Engineer: The target is a DUF4783 domain-containing protein from an Acidobacteriota bacterium, possibly just one domain of it: MKLWTRVAFVMMLSVPLVASAQFRDLDAAMSNLERGFGSGDVDAIVAGISADDQVQLQFPSLTDKSGFFGRDQAAYFFDGLFNKVKPAGFERVKVQKVSSEGQYHITAKWTISTGDVTLHIVLRQKDGKWSVASVRSAD

The starting binder is a 117-residue nanobody: QVQLQESGGGLVQAGGSLRLSCAASGSIGSTYLMGWYRQAPGKQRELVAVILDDETRYADSVKGRFTISRDNAKNTVYLQMDSLRPEDTAVYYCNALNIRRKGADYWGQGTQVTVSS

A model of the two together, with the target as the first chain:
């Protein structure tokens, strides 16, 4: 039982299709960002973070806790941030493909309790899956 | 590098208390998100409590019963667990994440907590 469970868990994590199939489609990754930042849905954002890598989160005017977070710890970051700024809207302004790096760079208007904030989001594809590599605010 | 050594686990009756300790081999500064995570048999590892500088956060299932704290002079993080329930039975892991340095994410080997009814 315990060994079978670990093998199934490892196989699910090592098979890129099962746990992350919804993120092989860029439109699905974008939808999760819009829900996450638009309504403060921490689970939606965390679902877009790789279990095997960290995300860089930089919100210098909104928190002094900017830095690198794994998926397990990123929920802590966003729960704290969203309780403070109360997300209310998200609008894509620009989506740019950076072909040489397997990336999309997204500029978005993020509506929070104190007004509009510009977000710069980098999506990176690795092993056929899109994940959030970084989010930075610009004020 | 940071090495983490957990202690204080054991067998306790429901309603009882335990205090877990996590001693760090390296200096733990204000950029380290320190935390306790737990894994019950057949379940995924879950966040229990974290502390960054003096700010704390808890899983809903442990709020009001567990308290995370740190002693910078002893380079040690604690988890005080009160009003323990059988569902708190798990291996408890200490984690140290330096949020300023990519890849600086360190884990202890874990300590077993077993709560009997």
């Amino acid at each position: 039982m315990k060994l079978w469970t670990r093998v199934a868990f490892v196989m699910m994590l090592s098979v890129p299709l099962v746990a992350s199939a919804q993120f092989r489609d860029l439109d699905a990754a974008m939808s999760n960002l819009e829900r996450g930042f638009g309504s403060g849905d921490v689970d939606a954002i965390v679902a877009g973070i790789s279990a095997d890598d960290q995300v860089q989160l930089q919100f210098p005017s909104l928190t002094d806790k900017s830095g690198f977070f794994g998926r397990d710890q990123a929920a802590y970051f966003f729960d704290g941030l969203f309780n403070k700024v109360k997300p209310a809207g998200f609008e894509r302004v620009k989506v740019q493909k950076v072909s040489s790096e397997g990336q999309y760079h997204i500029t978005a208007k993020w509506t929070i309790s104190t007004g509009d904030v510009t977000l710069h989001i980098v999506l990176r594809q690795k092993d056929g899956k899109w994940s959030v590599a970084s989010v930075r605010s610009a004020d | 590098q940071v090495q983490l050594q957990e202690s204080g686990g054991g067998l306790v009756q429901a309603g009882g208390s335990l205090r877990l300790s996590c001693a760090a081999s390296g200096s733990i500064g204000s950029t380290y998100l320190m935390g306790w995570y737990r894994q019950a048999p057949g379940k995924q590892r879950e966040l229990v409590a974290v502390i960054l500088d003096d700010e704390t956060r808890y899983a809903d299932s442990v709020k009001g019963r567990f308290t995370i704290s740190r002693d910078n002079a002893k380079n040690t993080v604690y988890l005080q667990m009160d009003s323990l329930r059988p569902e708190d039975t798990a291996v408890y892991y200490c984690n140290a994440l330096n949020i300023r340095r990519k890849g600086a994410d360190y884990w202890g080997q874990g300590t077993q907590v077993t709560v009997s009814s």

How does it sit?

Analyst: Every structure and outcome here is a computed prediction, unchecked by experiment. Numbering runs sequentially along each chain, without an antibody scheme. The binder's CDR3 lies along the target's strand at Phe68 and Phe69, with binder Ile99 pairing backbone to backbone with Phe68, and reaches the loop residues Gln54 and Asp64 to Ser66. CDR1 and CDR2 cover a target helix bearing Gln73, Tyr76 and Asp79, and CDR2 also meets target Lys65. Framework Arg45 forms a salt bridge with target Asp72. Each step alters the best design so far, called the template.

Engineer: The binder's Arg57, in CDR2, rests against target Tyr76 and Asp79 and forms a salt bridge with the latter. Is p.Arg57Gly a gain or a loss for binding?

Analyst: A predicted loss. Glycine only grazes Tyr76, the pose shifts, and several contacts go, including the bridge to target Asp72. The helix probably needs a substantial side chain here to lean on.

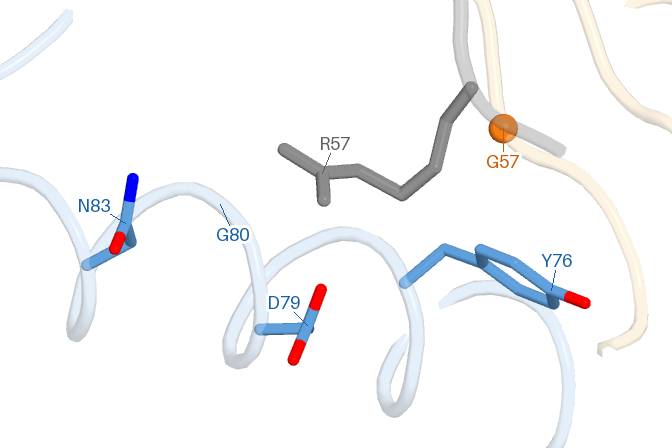
The p.Arg57Gly site near target Tyr76 and Asp79, with the old side chain gray, the new residue orange and target residues blue. In every panel, a dashed line is a polar contact in that particular model; a bond that most other predictions lack is treated as absent in the text.

Engineer: In CDR3, Leu97 sits against target Phe69 and Gln73. Good or bad for binding: p.Leu97Met?

Analyst: Bad, by the prediction. Methionine touches the same residues, but the bridge to target Asp72 disappears and binder Arg57 packs less against Asp79. A longer side chain may fit this spot less comfortably.

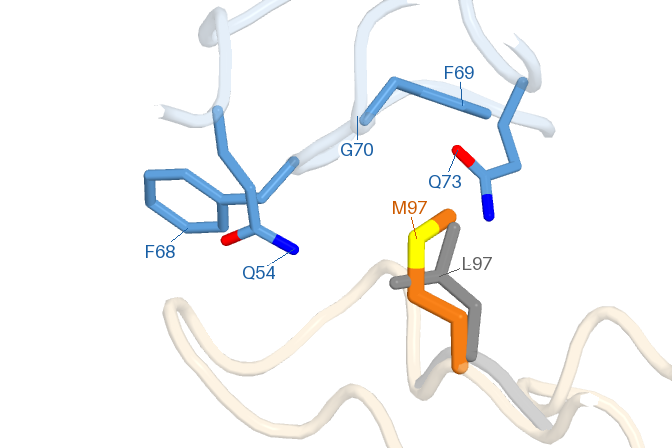
The p.Leu97Met substitution with target Phe68, Phe69 and Gln73.

Engineer: CDR3's Arg100 hydrogen-bonds to the backbone of target Asp64 and Ser66. Could p.Arg100Ser give a tighter hold?

Analyst: No, the modelled hold is looser. Serine loses those bonds and only brushes target Phe68. It is presumably too short to reach the loop's backbone.

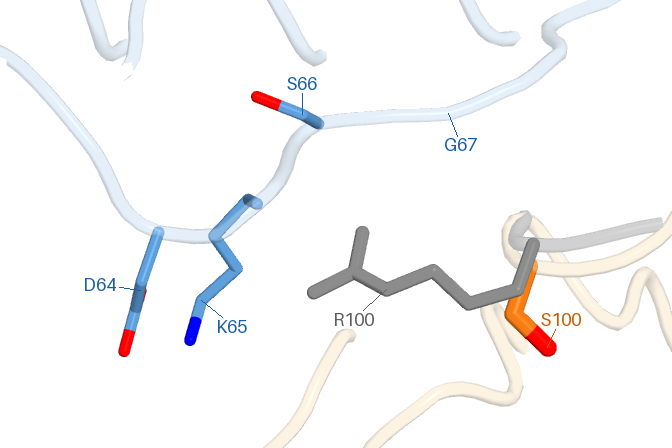
The p.Arg100Ser substitution beside target Asp64 to Gly67.

Engineer: Leu33, in CDR1, contacts target Gln73 and Tyr76. Is p.Leu33Phe a favourable change?

Analyst: It is predicted to be about neutral, so the template keeps leucine. The ring meets target Phe69 and Gln73, leaving Tyr76. Binder Asp53 gains a salt bridge to target Lys65, while the bridge to target Asp72 goes, among other exchanges that seem to cancel.

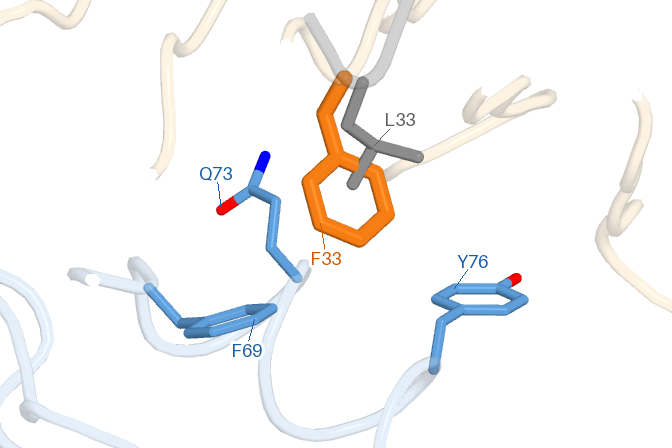
The p.Leu33Phe substitution with target Phe69, Gln73 and Tyr76.

Engineer: Gly103, in CDR3, makes a backbone hydrogen bond to target Gln54. Is p.Gly103Phe worth it?

Analyst: Probably not; binding is predicted to fall. The bond survives and the ring lies against target Asp53 and Gln54, but binder Arg45, Glu55 and Asn95 lose polar contacts with the helix. Accommodating the ring may disturb the fit elsewhere.

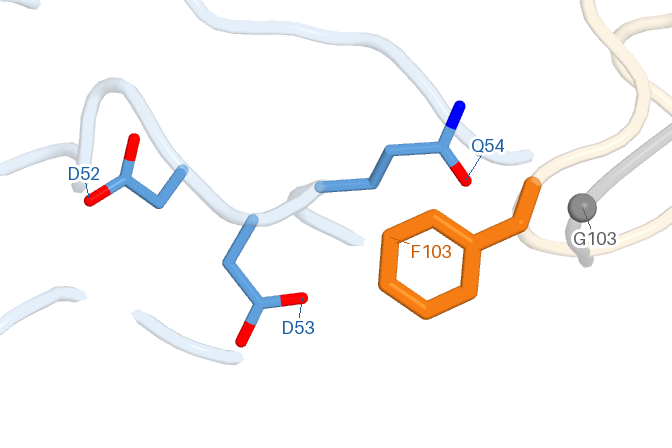
The p.Gly103Phe substitution with target Asp52, Asp53 and Gln54.

Engineer: CDR2's Glu55 lies against target Lys65, forms a salt bridge with it and hydrogen-bonds to target Tyr76. Does p.Glu55Phe damage the interface?

Analyst: Yes, predicted binding suffers. Phenylalanine rests on Tyr76 but gives up Lys65 and the hydrogen bond, and the bridge to target Asp72 also goes. Ring contact apparently cannot replace the charge pairing.

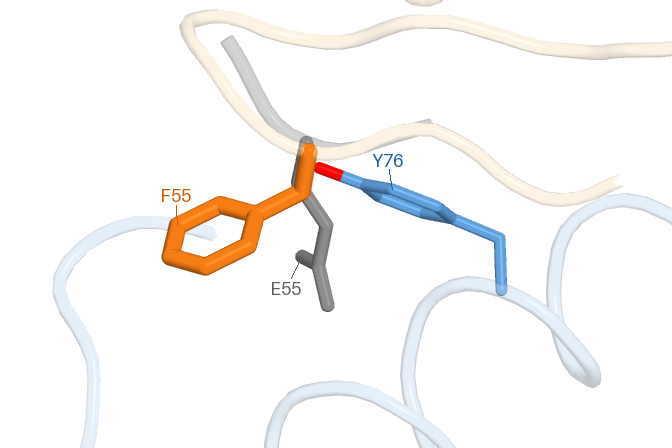
The p.Glu55Phe substitution beside target Tyr76, with the old binder laid onto the new pose.

Engineer: Lys102, in CDR3, lies against target Phe68. Is p.Lys102Trp a gain or a loss?

Analyst: A large predicted loss. The variant cannot be placed on the target with confidence, so there are no contacts to interpret. The rigid indole may be too bulky where a flexible chain fits.

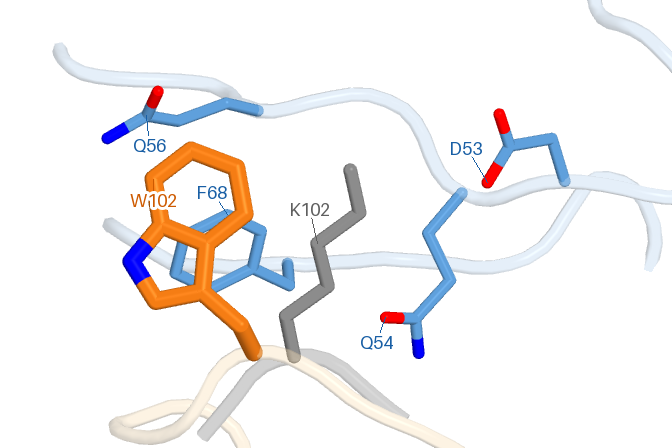
The p.Lys102Trp variant laid onto the earlier design's pose, near target Gln54, Gln56 and Phe68.

Engineer: Back to the binder's Leu97, against target Phe69 and Gln73. Good or bad: p.Leu97Tyr?

Analyst: Very bad in the prediction, and no reliable binding arrangement emerges. Together with methionine, this suggests little spare room between the target's strand and helix, though crowding is only an inference.

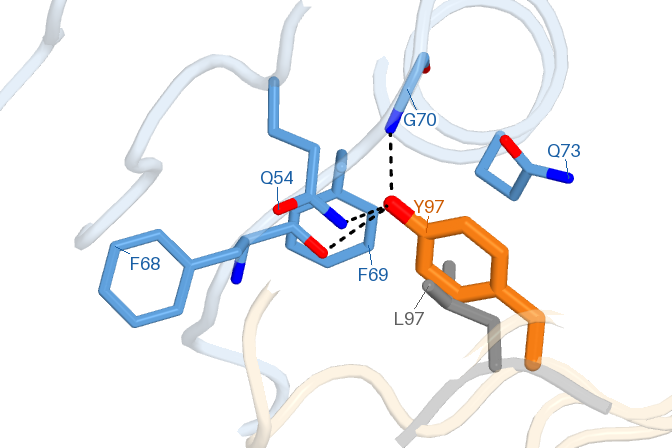
The p.Leu97Tyr substitution with target Phe68, Phe69 and Gln73.

Engineer: The template still has Arg57, touching target Tyr76 and salt-bridged to Asp79. Could p.Arg57Tyr tighten the hold?

Analyst: Yes, a tighter hold is predicted, and this becomes the template. Tyrosine lies against both Tyr76 and Asp79 without the salt bridge. Given the glycine result, covering the helix seems to matter more than charge, and a broad, rigid ring may do it better.

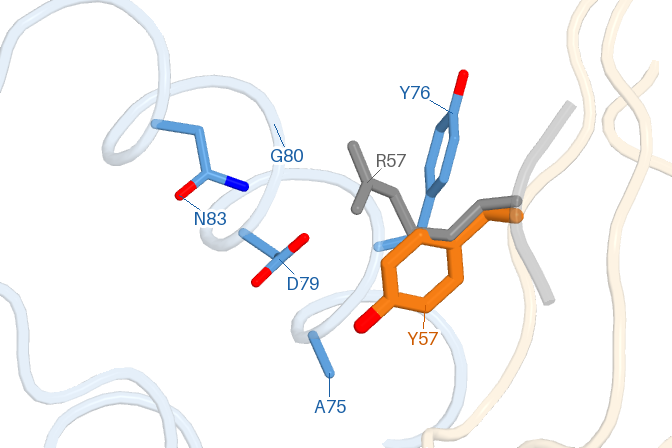
The p.Arg57Tyr substitution with target Ala75, Tyr76 and Asp79.

Engineer: CDR3's Asp105 makes only glancing contact with target Gln54 and Gln73. Is p.Asp105Gln favourable?

Analyst: Computed binding is about the same, so aspartate stays. Glutamine hydrogen-bonds to target Gln73, as does binder Tyr37, but the salt bridges to target Asp72 and Lys65 go. The gains and losses may offset each other.

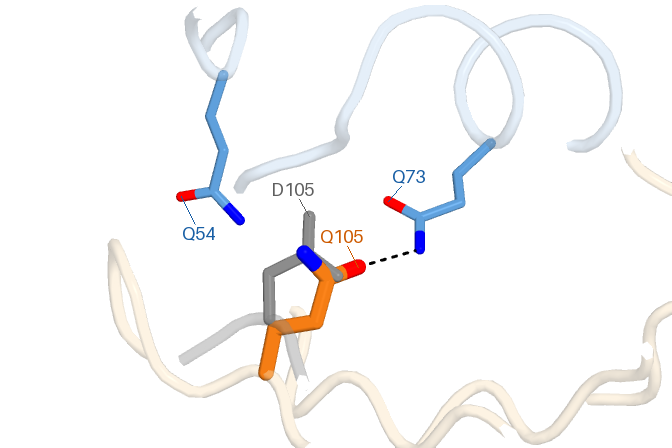
The p.Asp105Gln substitution with target Gln54 and Gln73.

Engineer: Leu97 again, with its nonpolar contact to target Phe69 and Gln73. Is p.Leu97Asn worth it?

Analyst: Probably, yes. A gain in binding is predicted, and Asn97 joins Tyr57 in the template. The amide hydrogen-bonds to target Gln73 and the backbone of Phe68, so this spot seems to suit a compact residue that satisfies polar groups. Binder Leu33 also reaches target Phe69, and Tyr37 bonds to Gln73. At target Asp72, binder Leu47 moves in while Tyr37, Arg45 and Trp107 lose contacts.

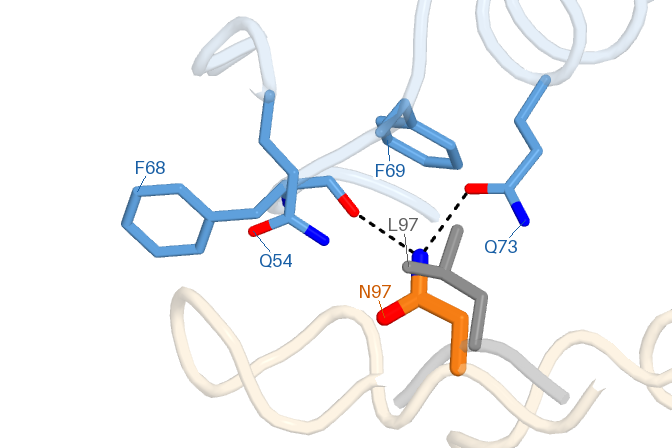
The p.Leu97Asn substitution with target Phe68, Phe69 and Gln73.

Engineer: The binder's Gly103 still bonds through its backbone to target Gln54. Does p.Gly103Thr damage the interface?

Analyst: Yes, binding is expected to suffer. The bond remains, but binder Tyr57 slips off target Ala75. The local contacts don't explain the drop. Since phenylalanine also fares worse, the loop may need glycine's small size or backbone freedom.

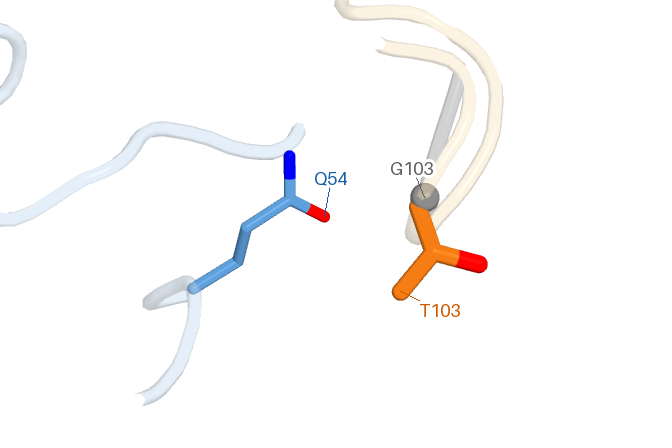
The p.Gly103Thr substitution beside target Gln54.

Engineer: The template's Asn97 hydrogen-bonds to target Gln73 and the Phe68 backbone. Gain or loss with p.Asn97Met?

Analyst: A loss, as modelled. Methionine lies against target Phe69 and Gln73 but makes neither bond, which is the likely cost. Binder Arg45 regains its bridge to target Asp72, apparently without compensating.

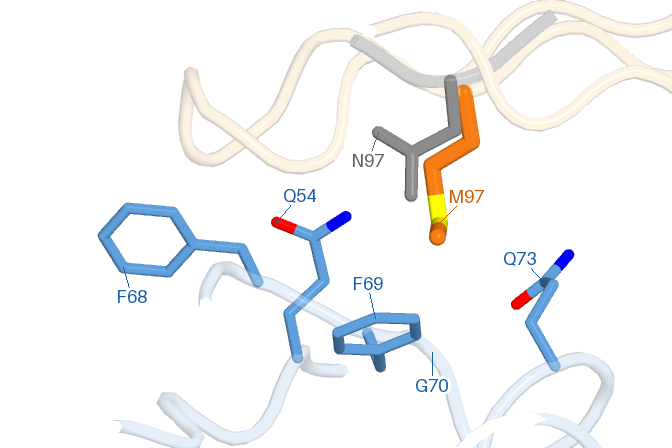
The p.Asn97Met substitution with target Phe68, Phe69 and Gln73.

Engineer: The binder's Lys102 still rests along target Phe68. Good or bad: p.Lys102Ile?

Analyst: Bad for predicted binding. Isoleucine also touches Phe68, so the contacts offer no explanation. With tryptophan faring poorly too, lysine's flexibility or charge may matter more than hydrophobic bulk.

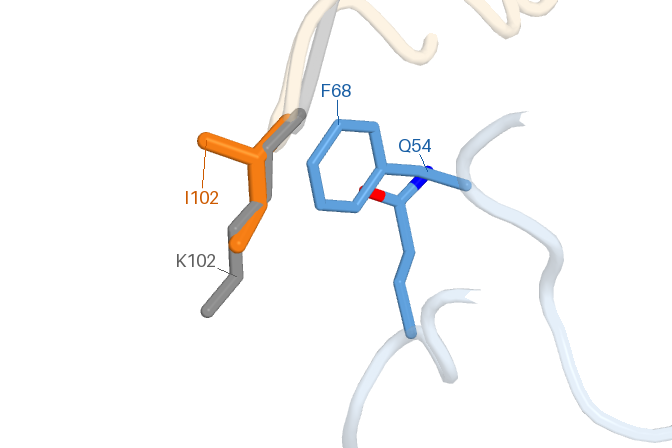
The p.Lys102Ile substitution with target Gln54 and Phe68.

Engineer: The binder's Asn97 links target Gln73 and the Phe68 backbone. Could p.Asn97Ser hold tighter?

Analyst: No, the computed hold loosens. Serine loses both links and only skims target Gln54 and Gln73. Being small and polar seems insufficient without the amide's reach and its ability to both donate and accept hydrogen bonds.

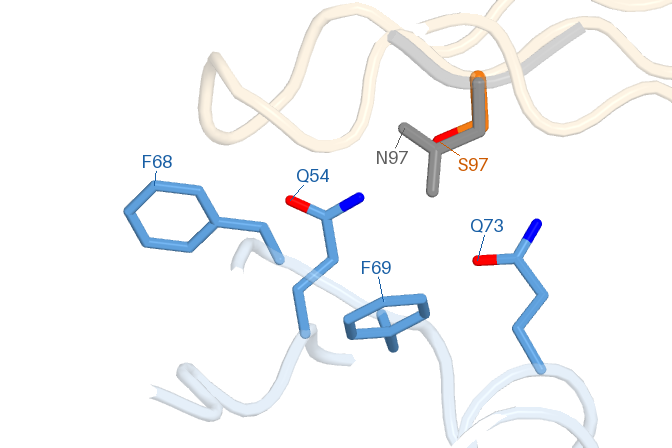
The p.Asn97Ser substitution with target Gln54, Phe68 and Gln73.

Engineer: Leu52, in CDR2, nestles against target Lys65 and Tyr76. Is p.Leu52Asn favourable?

Analyst: No, it is predicted to be strongly unfavourable. Asparagine touches and hydrogen-bonds to Lys65 but loses Tyr76, and binder Glu55 packs less against Lys65. This spot probably needs a nonpolar group between the lysine's carbon chain and the tyrosine ring. The same leucine-to-asparagine swap thus goes opposite ways at 52 and 97.

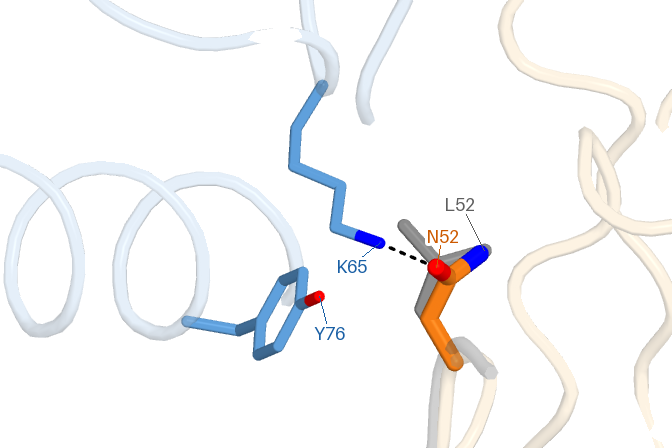
The p.Leu52Asn substitution with target Lys65 and Tyr76.

Engineer: CDR3's Arg101 hardly meets target Gln54 and Phe68. Is p.Arg101Asn worth it?

Analyst: Not for binding; little change is expected, and arginine stays. Asparagine is just as peripheral, so this side chain probably contributes little.

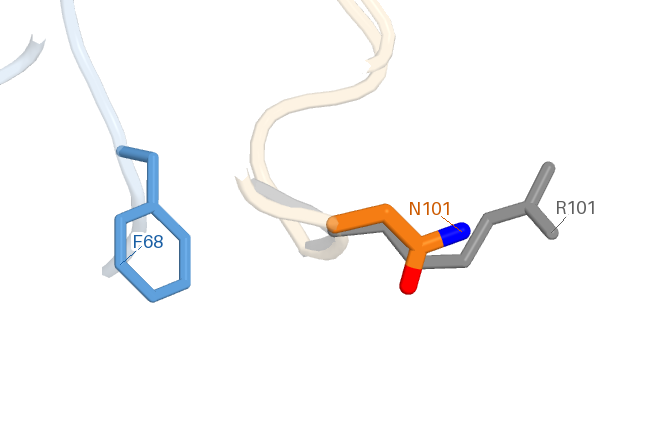
The p.Arg101Asn substitution near target Phe68.

Engineer: Which design comes out best overall?

Analyst: The one carrying p.Arg57Tyr and p.Leu97Asn. Its predicted binding is far better than the start's, and its interface is modelled with confidence.

Its sequence is: QVQLQESGGGLVQAGGSLRLSCAASGSIGSTYLMGWYRQAPGKQRELVAVILDDETYYADSVKGRFTISRDNAKNTVYLQMDSLRPEDTAVYYCNANNIRRKGADYWGQGTQVTVSS

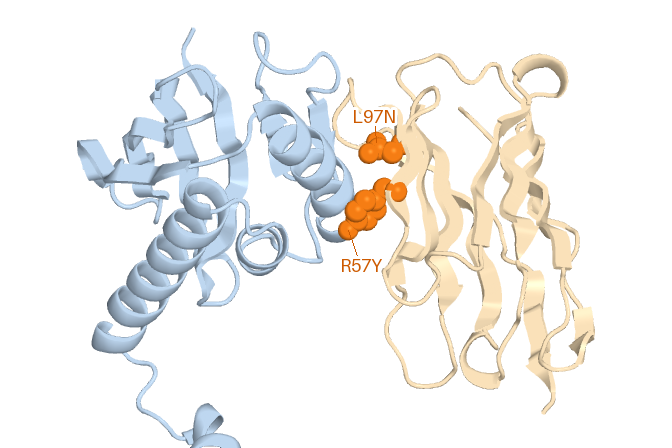
The whole final complex, with the target pale blue, the binder pale orange and the side chains that differ from the start as orange spheres.

Engineer: What does this target want from a binder?

Analyst: The predictions favour covering its helix while hydrogen-bonding to its strand and loops. On the helix, they favour an aromatic ring at binder position 57, over target Ala75, Tyr76 and Asp79, and a nonpolar leucine at 52, between target Tyr76 and Lys65. Glutamate at 55 supplies the opposite charge for Lys65.

In CDR3, they favour a compact amide at 97, joining target Gln73 to the Phe68 backbone, a long hydrogen-bond donor at 100 for the Asp64 and Ser66 backbone, flexible lysine at 102 and glycine at 103. Binder Ile99 pairs with the strand in both the starting and final designs, but no substitution tests it.

Binder positions 33, 101 and 105 tolerate the substitutions tried, and the starting salt bridges to target Asp72 and Asp79 appear dispensable. The predictions weigh most heavily against large rings at 97 or 102 and a polar replacement at 52. They also disfavour trimming 57, 97 or 100 to a tiny residue, removing the acid at 55, or adding a side chain at 103.